Scientist: The target is a DUF1642 domain-containing protein from Lactococcus: MKKFEEEIFGKVETMITQPGCSMTRKVWYSAGDIHDFSEGWVSPEDHQAEIDKRKQQYEEYQEIYSKTAKKLNEAELELSKLKSQLEKQQPEIPEFVANYIEAAKEDFWTLLSAMDDSNLSSRVGDWLKGGNFRNQEIFALAWTNGYTVKEKRFYLKHIDFCKRHKDYDWYMIKHSDGPLNHLRVEKGTLPPTVDTYFTQQEIDSMETGSYEQIEVEEKA

The starting design is a nanobody: QVQLQESGGGLVQAGGSLRLSCAASGHTSSIRRMGWFRQAPGKEREFVGAIVLIGSKTSYADSVKDRFTISRDNAKNTVYLEMNNLKPEDTAVYYCAAPSVPRESRRSPDGYDYWGQGTQVTVSS

Predicted starting complex, target first:
């Protein structure tokens, strides 16, 4: 580095006219004058070789960095893809099942012991026996992969219409193609269609003061 | 199938310290959490604190926080309640307890199925 620093700081920019050329060129003087004072100096050829070596090293580092960055980006994309696929395998479960899973995990129960019939209370046990036993598979998947909690749903029963009509109850119903309407059912019965189900978010987004909210019950 | 035995109770002066032990026997591999409760005369059982055995995570009632410490002996099926700066209000029968199944309730007696017989702690003024 000493010899390069001396060459760099000692270089004099000089304009030289070449025979047969009308144009002035800039030429570095290091060749002639350095030879005369060359004790301890690096030759022009040795200086250029060091520059070329450093350029090659820089290019090699850039290539390694580029390949590493490409591999990292590909790994991050694959990781994101796998995470998305895993999240798609997260079942929707009732809140009481979710609470049980979290209670069991907090105390470090195993999946086997948490599902053991001798360890189950009536509600979670009944649910695990439900769905033609598919709820056991859903439970195991929720335990392993995580879950989403089934959102509570409500009927909206019209207070005044139900008071005025002794043979019918009236519920708000939503149609896919239009405005909200009412469905009538026999007095004391519940609507037979999920089109009468509303989430709390839907209820909060509209004026429902004329309606009684009745929670849709989940089956065990 | 699980038996719990408290020990270490007694008479102590206010400001003193006492360490209770809870030894578990029987099917102890099913025990995942241990709780401490206390019952003063004429009162309901009150949560004191609990420990989850794996990881030794503890929790405490506000009335005893910073004075009581729950720990376990890794070599034994034993949990300890170290009580410091004791007050007359701490006078009670102390119980250790454990759930037999996963229970959501952790600070209520309803969340615990196995109970010891209790040990008396009396703090004199």

How does it sit on the target?

Colleague: Every structure and outcome here is a prediction from a modeled complex, not a measurement. Numbering is sequential along each chain, with no antibody scheme.

In CDR1, binder R32 rests against target D107 and W109 and hydrogen-bonds to the F108 backbone, while binder R33 forms a salt bridge with target D107. In CDR2, binder V52 and I54 meet target F108. In CDR3, binder P102 lies against target Y100, A104 and W109, binder E104 hydrogen-bonds to target N99, and binder R106 pairs with target E106 and D107.

Scientist: What does the first round's binder replacement, V52L, do?

Colleague: It is predicted to diminish binding. Valine fits against target D107 and F108, whereas the leucine variant has no reliable placement. The longer side chain may crowd that spot.

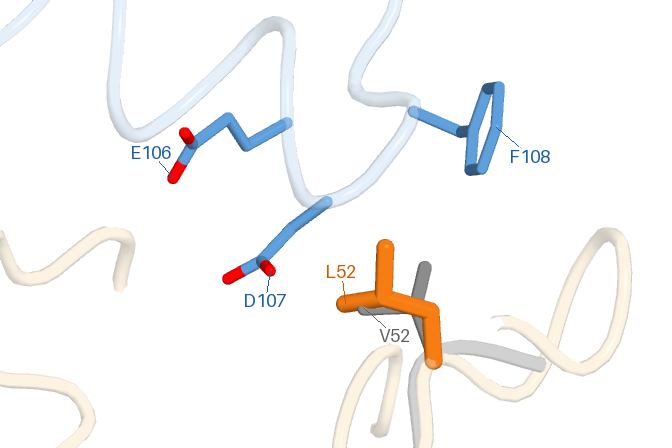
V52L near target E106, D107 and F108, with the old side chain gray, the new one orange and target residues blue. Only one of the repeated predictions is pictured each time, with dashes for its possible hydrogen bonds; only those that persist from model to model count as bonds in the text.

Scientist: What about I54V?

Colleague: That is predicted to be harmless, with no gain, so the start remains the running best. Both side chains touch target F108, suggesting that isoleucine's extra carbon adds little.

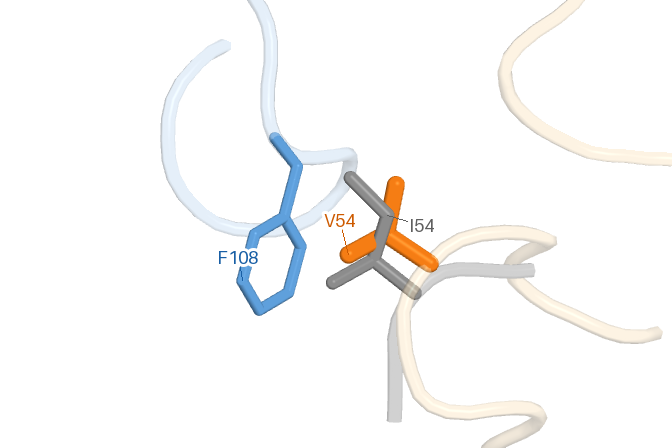
I54V beside target F108.

Scientist: And S100Y, in CDR3?

Colleague: It is about level by the score and is not kept. Serine grazes target W109, while tyrosine leans on target N119. Binder P99 and P102 pick up target W109 and A114 respectively, and binder E104 moves its hydrogen bond from target N99 to the backbone of target Y100. Added contacts need not improve a design.

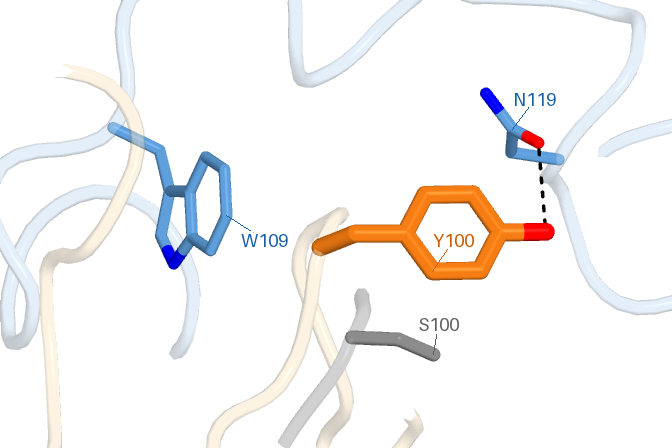
S100Y with target W109 and N119.

Scientist: How does S56G, in CDR2, fare?

Colleague: It brings a predicted gain and becomes the running best. Neither residue holds a steady contact with the target, but neighboring binder K57 gains a salt bridge to target E106. Glycine's flexibility may let the lysine reach it.

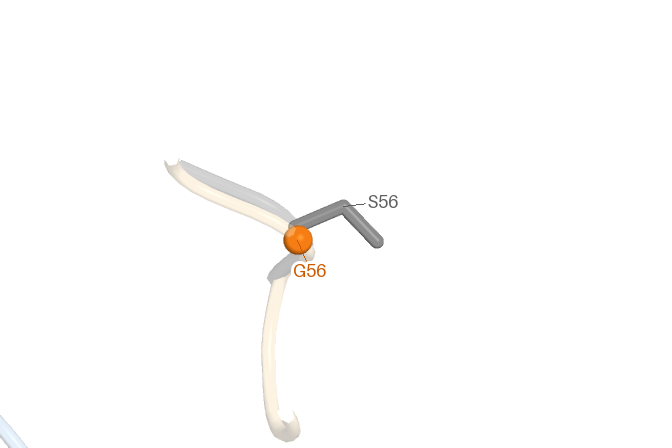
S56G, with no target residue close enough to draw.

Scientist: With G56 carried forward, what does R106D do?

Colleague: The predicted loss is large. Arginine forms salt bridges with target E106 and D107 and a hydrogen bond to the target's A103 backbone. With aspartate, no convincing arrangement emerges, plausibly because those bonds go and a negative charge faces an acidic patch.

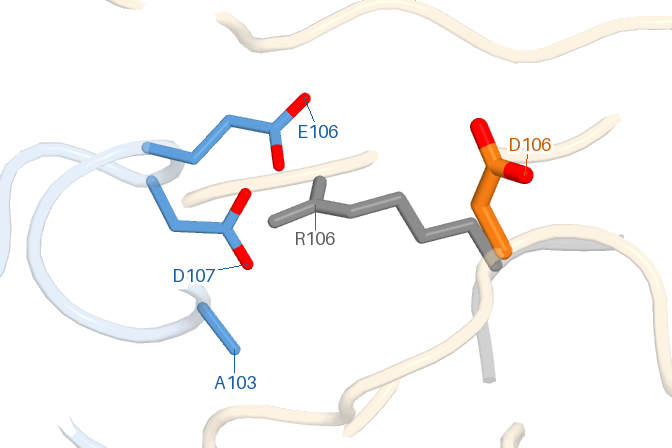
R106D near target A103, E106 and D107.

Scientist: And R106L?

Colleague: It is far inferior to the running best by the score, and its placement is uncertain. Leucine is uncharged and cannot bridge to the target's acids, so repulsion alone seems insufficient to explain this position's sensitivity.

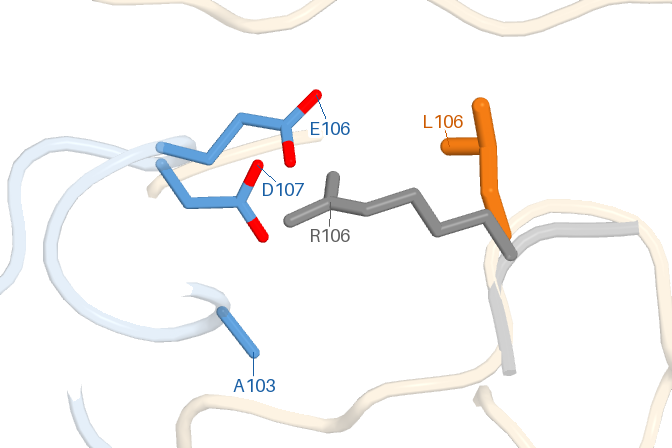
R106L laid onto the earlier design's pose, with target A103, E106 and D107.

Scientist: What happens with R33L and P99R together?

Colleague: They are predicted to be very harmful, leaving no dependable pose. Binder R33 has a salt bridge to target D107, while binder P99 has no steady partner. Losing the bridge is a plausible cause, but replacing proline could also disturb CDR3, and this round cannot separate the two.

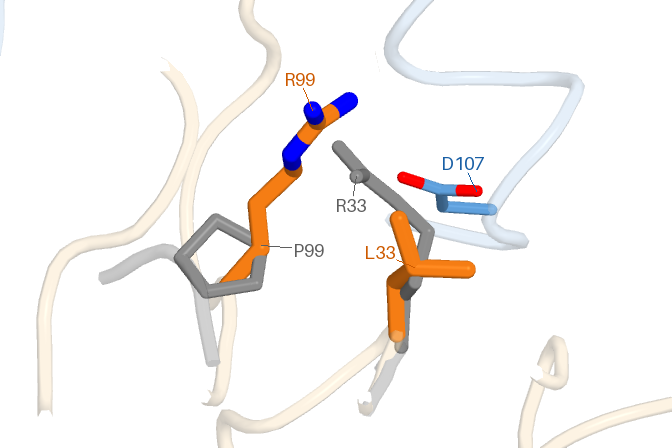
R33L and P99R laid onto the earlier design's pose, with target D107.

Scientist: How about R32H?

Colleague: It is predicted to diminish binding sharply. Arginine lies along target D107 and W109 and bonds to the F108 backbone. The histidine variant cannot be placed with confidence, perhaps because its shorter, mostly neutral side chain lacks that reach and charge.

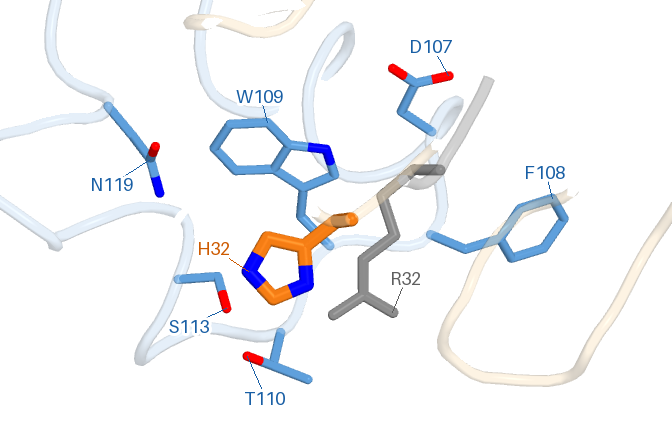
R32H with target residues including D107, F108 and W109.

Scientist: What comes of E104D?

Colleague: A predicted loss. Glutamate rests against target N99 in the running best, and the aspartate variant's position is unclear. The charge is unchanged, so shorter reach or different backbone preferences may be responsible.

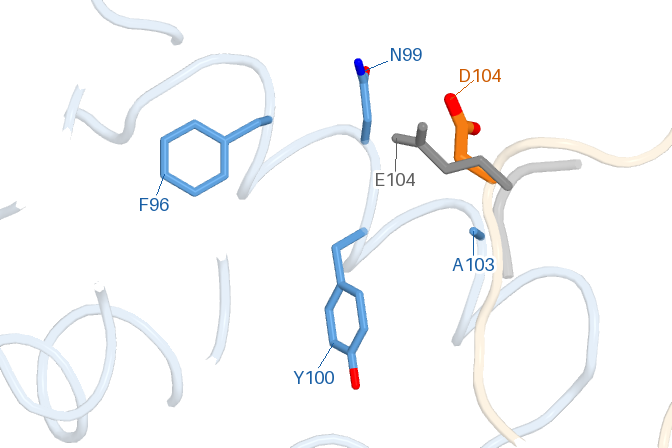
E104D near target F96, N99, Y100 and A103.

Scientist: And R32W with I54L?

Colleague: By the score, the pair is much inferior. The original residues cover target D107, F108 and W109, and the variant has no trustworthy fit. The R32H result makes losing arginine the likelier cause, though leucine's different branching beside target F108 may contribute.

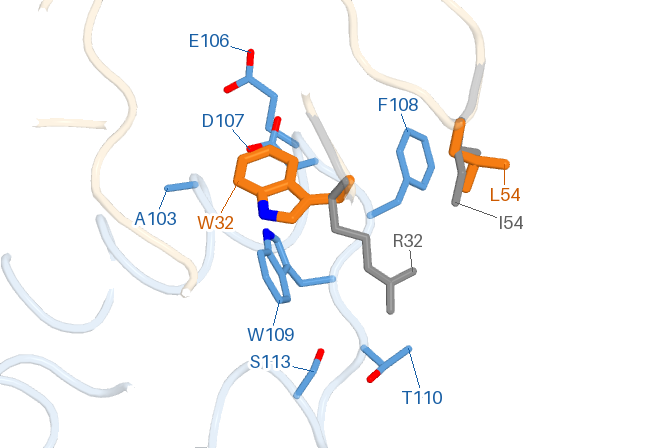
R32W and I54L laid onto the earlier design's pose, with target residues including D107, F108 and W109.

Scientist: What does R106M give?

Colleague: A large predicted loss, with no settled pose. Methionine is long and flexible like arginine but cannot form salt bridges with target E106 and D107. Taken with aspartate and leucine, it suggests that this site needs positive charge and hydrogen-bond donors.

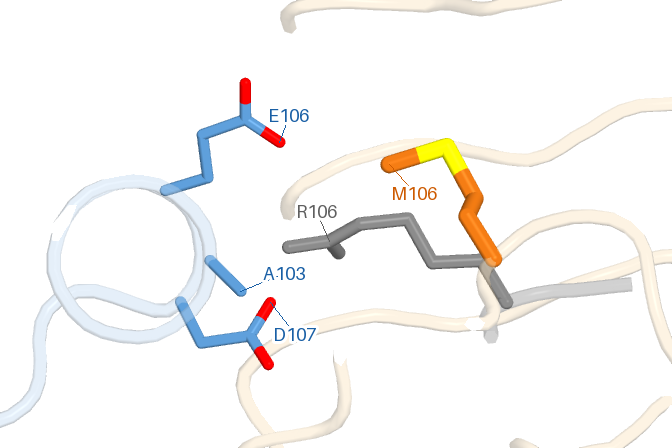
R106M near target A103, E106 and D107.

Scientist: How do V101G and E104P fare together?

Colleague: They are predicted to boost binding greatly, and both join G56 in the running best. Valine sits against target N119, while glycine only brushes it and W109. Proline keeps glutamate's contact with target N99 and adds target A103. Between them, binder P102 gains target A114 and N119, and binder R103 hydrogen-bonds to the target's N119 backbone. Binder K57 loses its salt bridge, and binder R106 its backbone hydrogen bond.

A flexible glycine and a rigid proline may together seat the loop more closely, but neither can take sole credit.

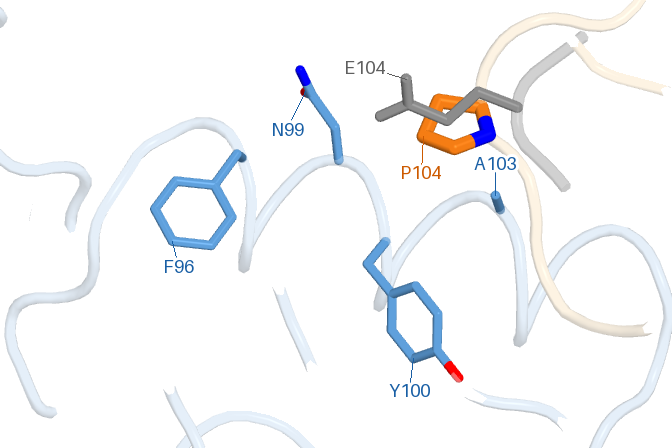
E104P with target F96, N99, Y100 and A103.

Scientist: From that design, what does G101L do?

Colleague: It is predicted to be very harmful. Leucine makes fuller contact with target N119 than glycine does, and binder P102 picks up target A103. However, P102 loses target A114 and N119, and binder R103 loses its hydrogen bond. Bulk here seems to displace the neighbors.

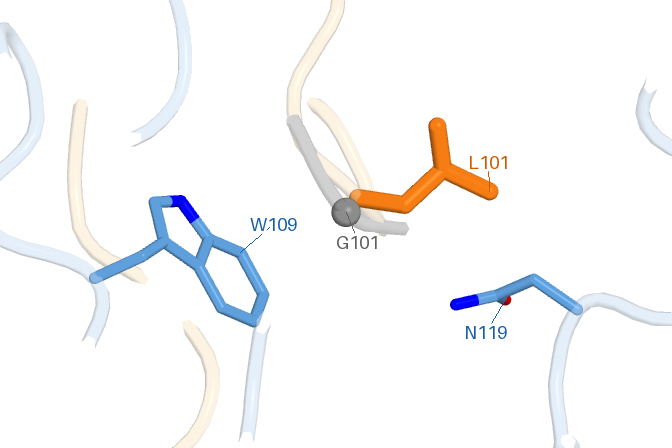
G101L beside target W109 and N119.

Scientist: What about S100T with R103V?

Colleague: That pair is inferior by the score. Threonine skims the target just as serine does. Arginine bonds to the target's N119 backbone and rests on its S121, whereas valine merely grazes target A103. Binder P102 also loses target A114, and binder R106 its bridge to target D107. The contacts point toward R103V, without isolating it.

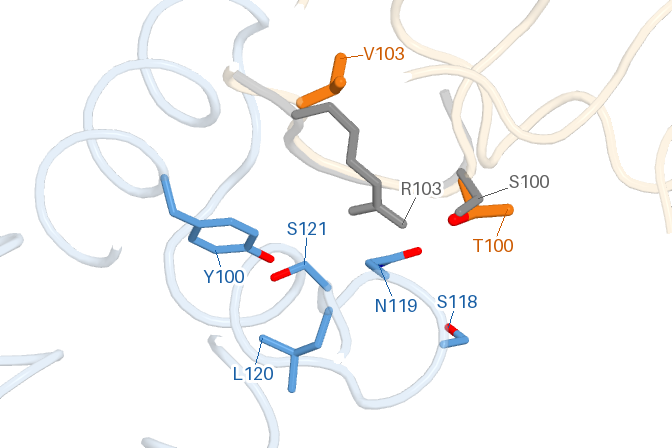
R103V and S100T with target residues including N119, L120 and S121.

Scientist: And R103Y on its own?

Colleague: Binding is predicted to diminish greatly. Tyrosine gives up arginine's hold on target N119 and S121 for a faint touch on target A103. Binder R106 regains its backbone hydrogen bond, but binder P102 loses target A114. An aromatic ring apparently cannot stand in for a flexible hydrogen-bond donor at this target loop.

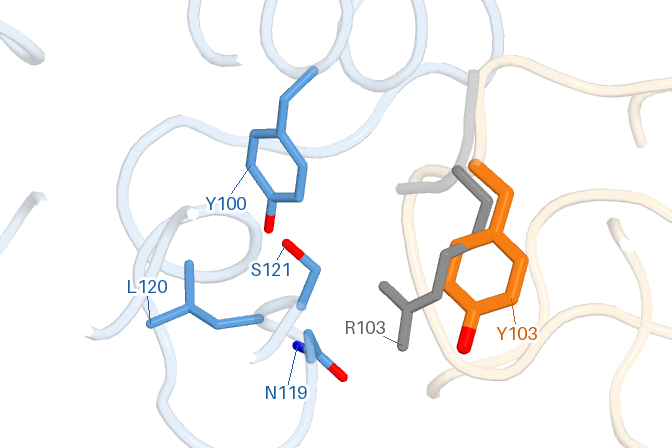
R103Y near target Y100, N119, L120 and S121.

Scientist: What happens with G101R and P102L?

Colleague: There is a large predicted loss, and the variant's placement is unresolved. Binder P102 nestles among target Y100, A104, W109, A114 and N119, while the glycine makes only glancing contact. Leucine may spoil proline's compact fit, arginine may crowd the loop, or both.

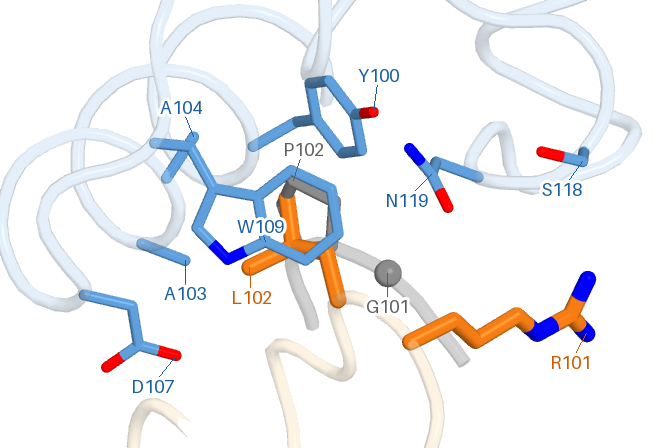
P102L and G101R with target residues including Y100, A104, W109 and N119.

Scientist: How about V52H with G101Y?

Colleague: They are far inferior by the score, with no credible pose, so the running best stands. Histidine puts a polar ring where valine meets target D107 and F108, and tyrosine adds bulk near target W109 and N119. Leucine is unfavorable at each position alone, so either enlargement could matter.

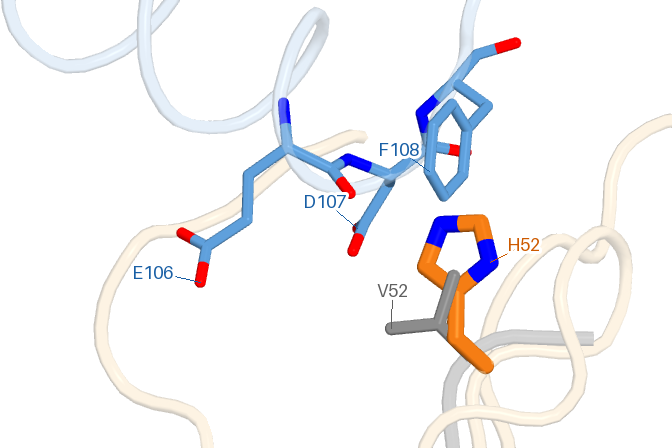
V52H near target E106, D107 and F108.

Scientist: Which design is best overall?

Colleague: The one carrying S56G, V101G and E104P. It is far superior to the start by the score, and its predicted interface is moderately confident. Its sequence is: QVQLQESGGGLVQAGGSLRLSCAASGHTSSIRRMGWFRQAPGKEREFVGAIVLIGGKTSYADSVKDRFTISRDNAKNTVYLEMNNLKPEDTAVYYCAAPSGPRPSRRSPDGYDYWGQGTQVTVSS

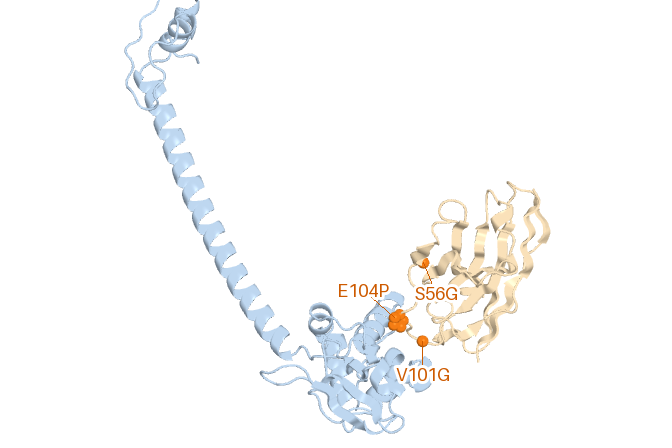
The whole final complex, with the target pale blue, the binder pale orange and side chains that differ from the start as orange spheres.

Scientist: What does this target want from a binder?

Colleague: The predictions favor arginines around the target's acidic E106 and D107, at binder positions 32 and 106 and probably 33, which is changed only in a pair. They also favor binder R103 reaching the target's N119 backbone. Against target F108, they favor modest hydrophobic side chains: valine at binder 52, and isoleucine or valine at 54.

In CDR3, they favor binder P102 against target Y100 and W109, supported by the combination of binder G101 and P104. Glycine at binder 56 is favored too, despite having no steady contact. They disfavor neutral or acidic replacements for those arginines, and added bulk at binder 52 or 101.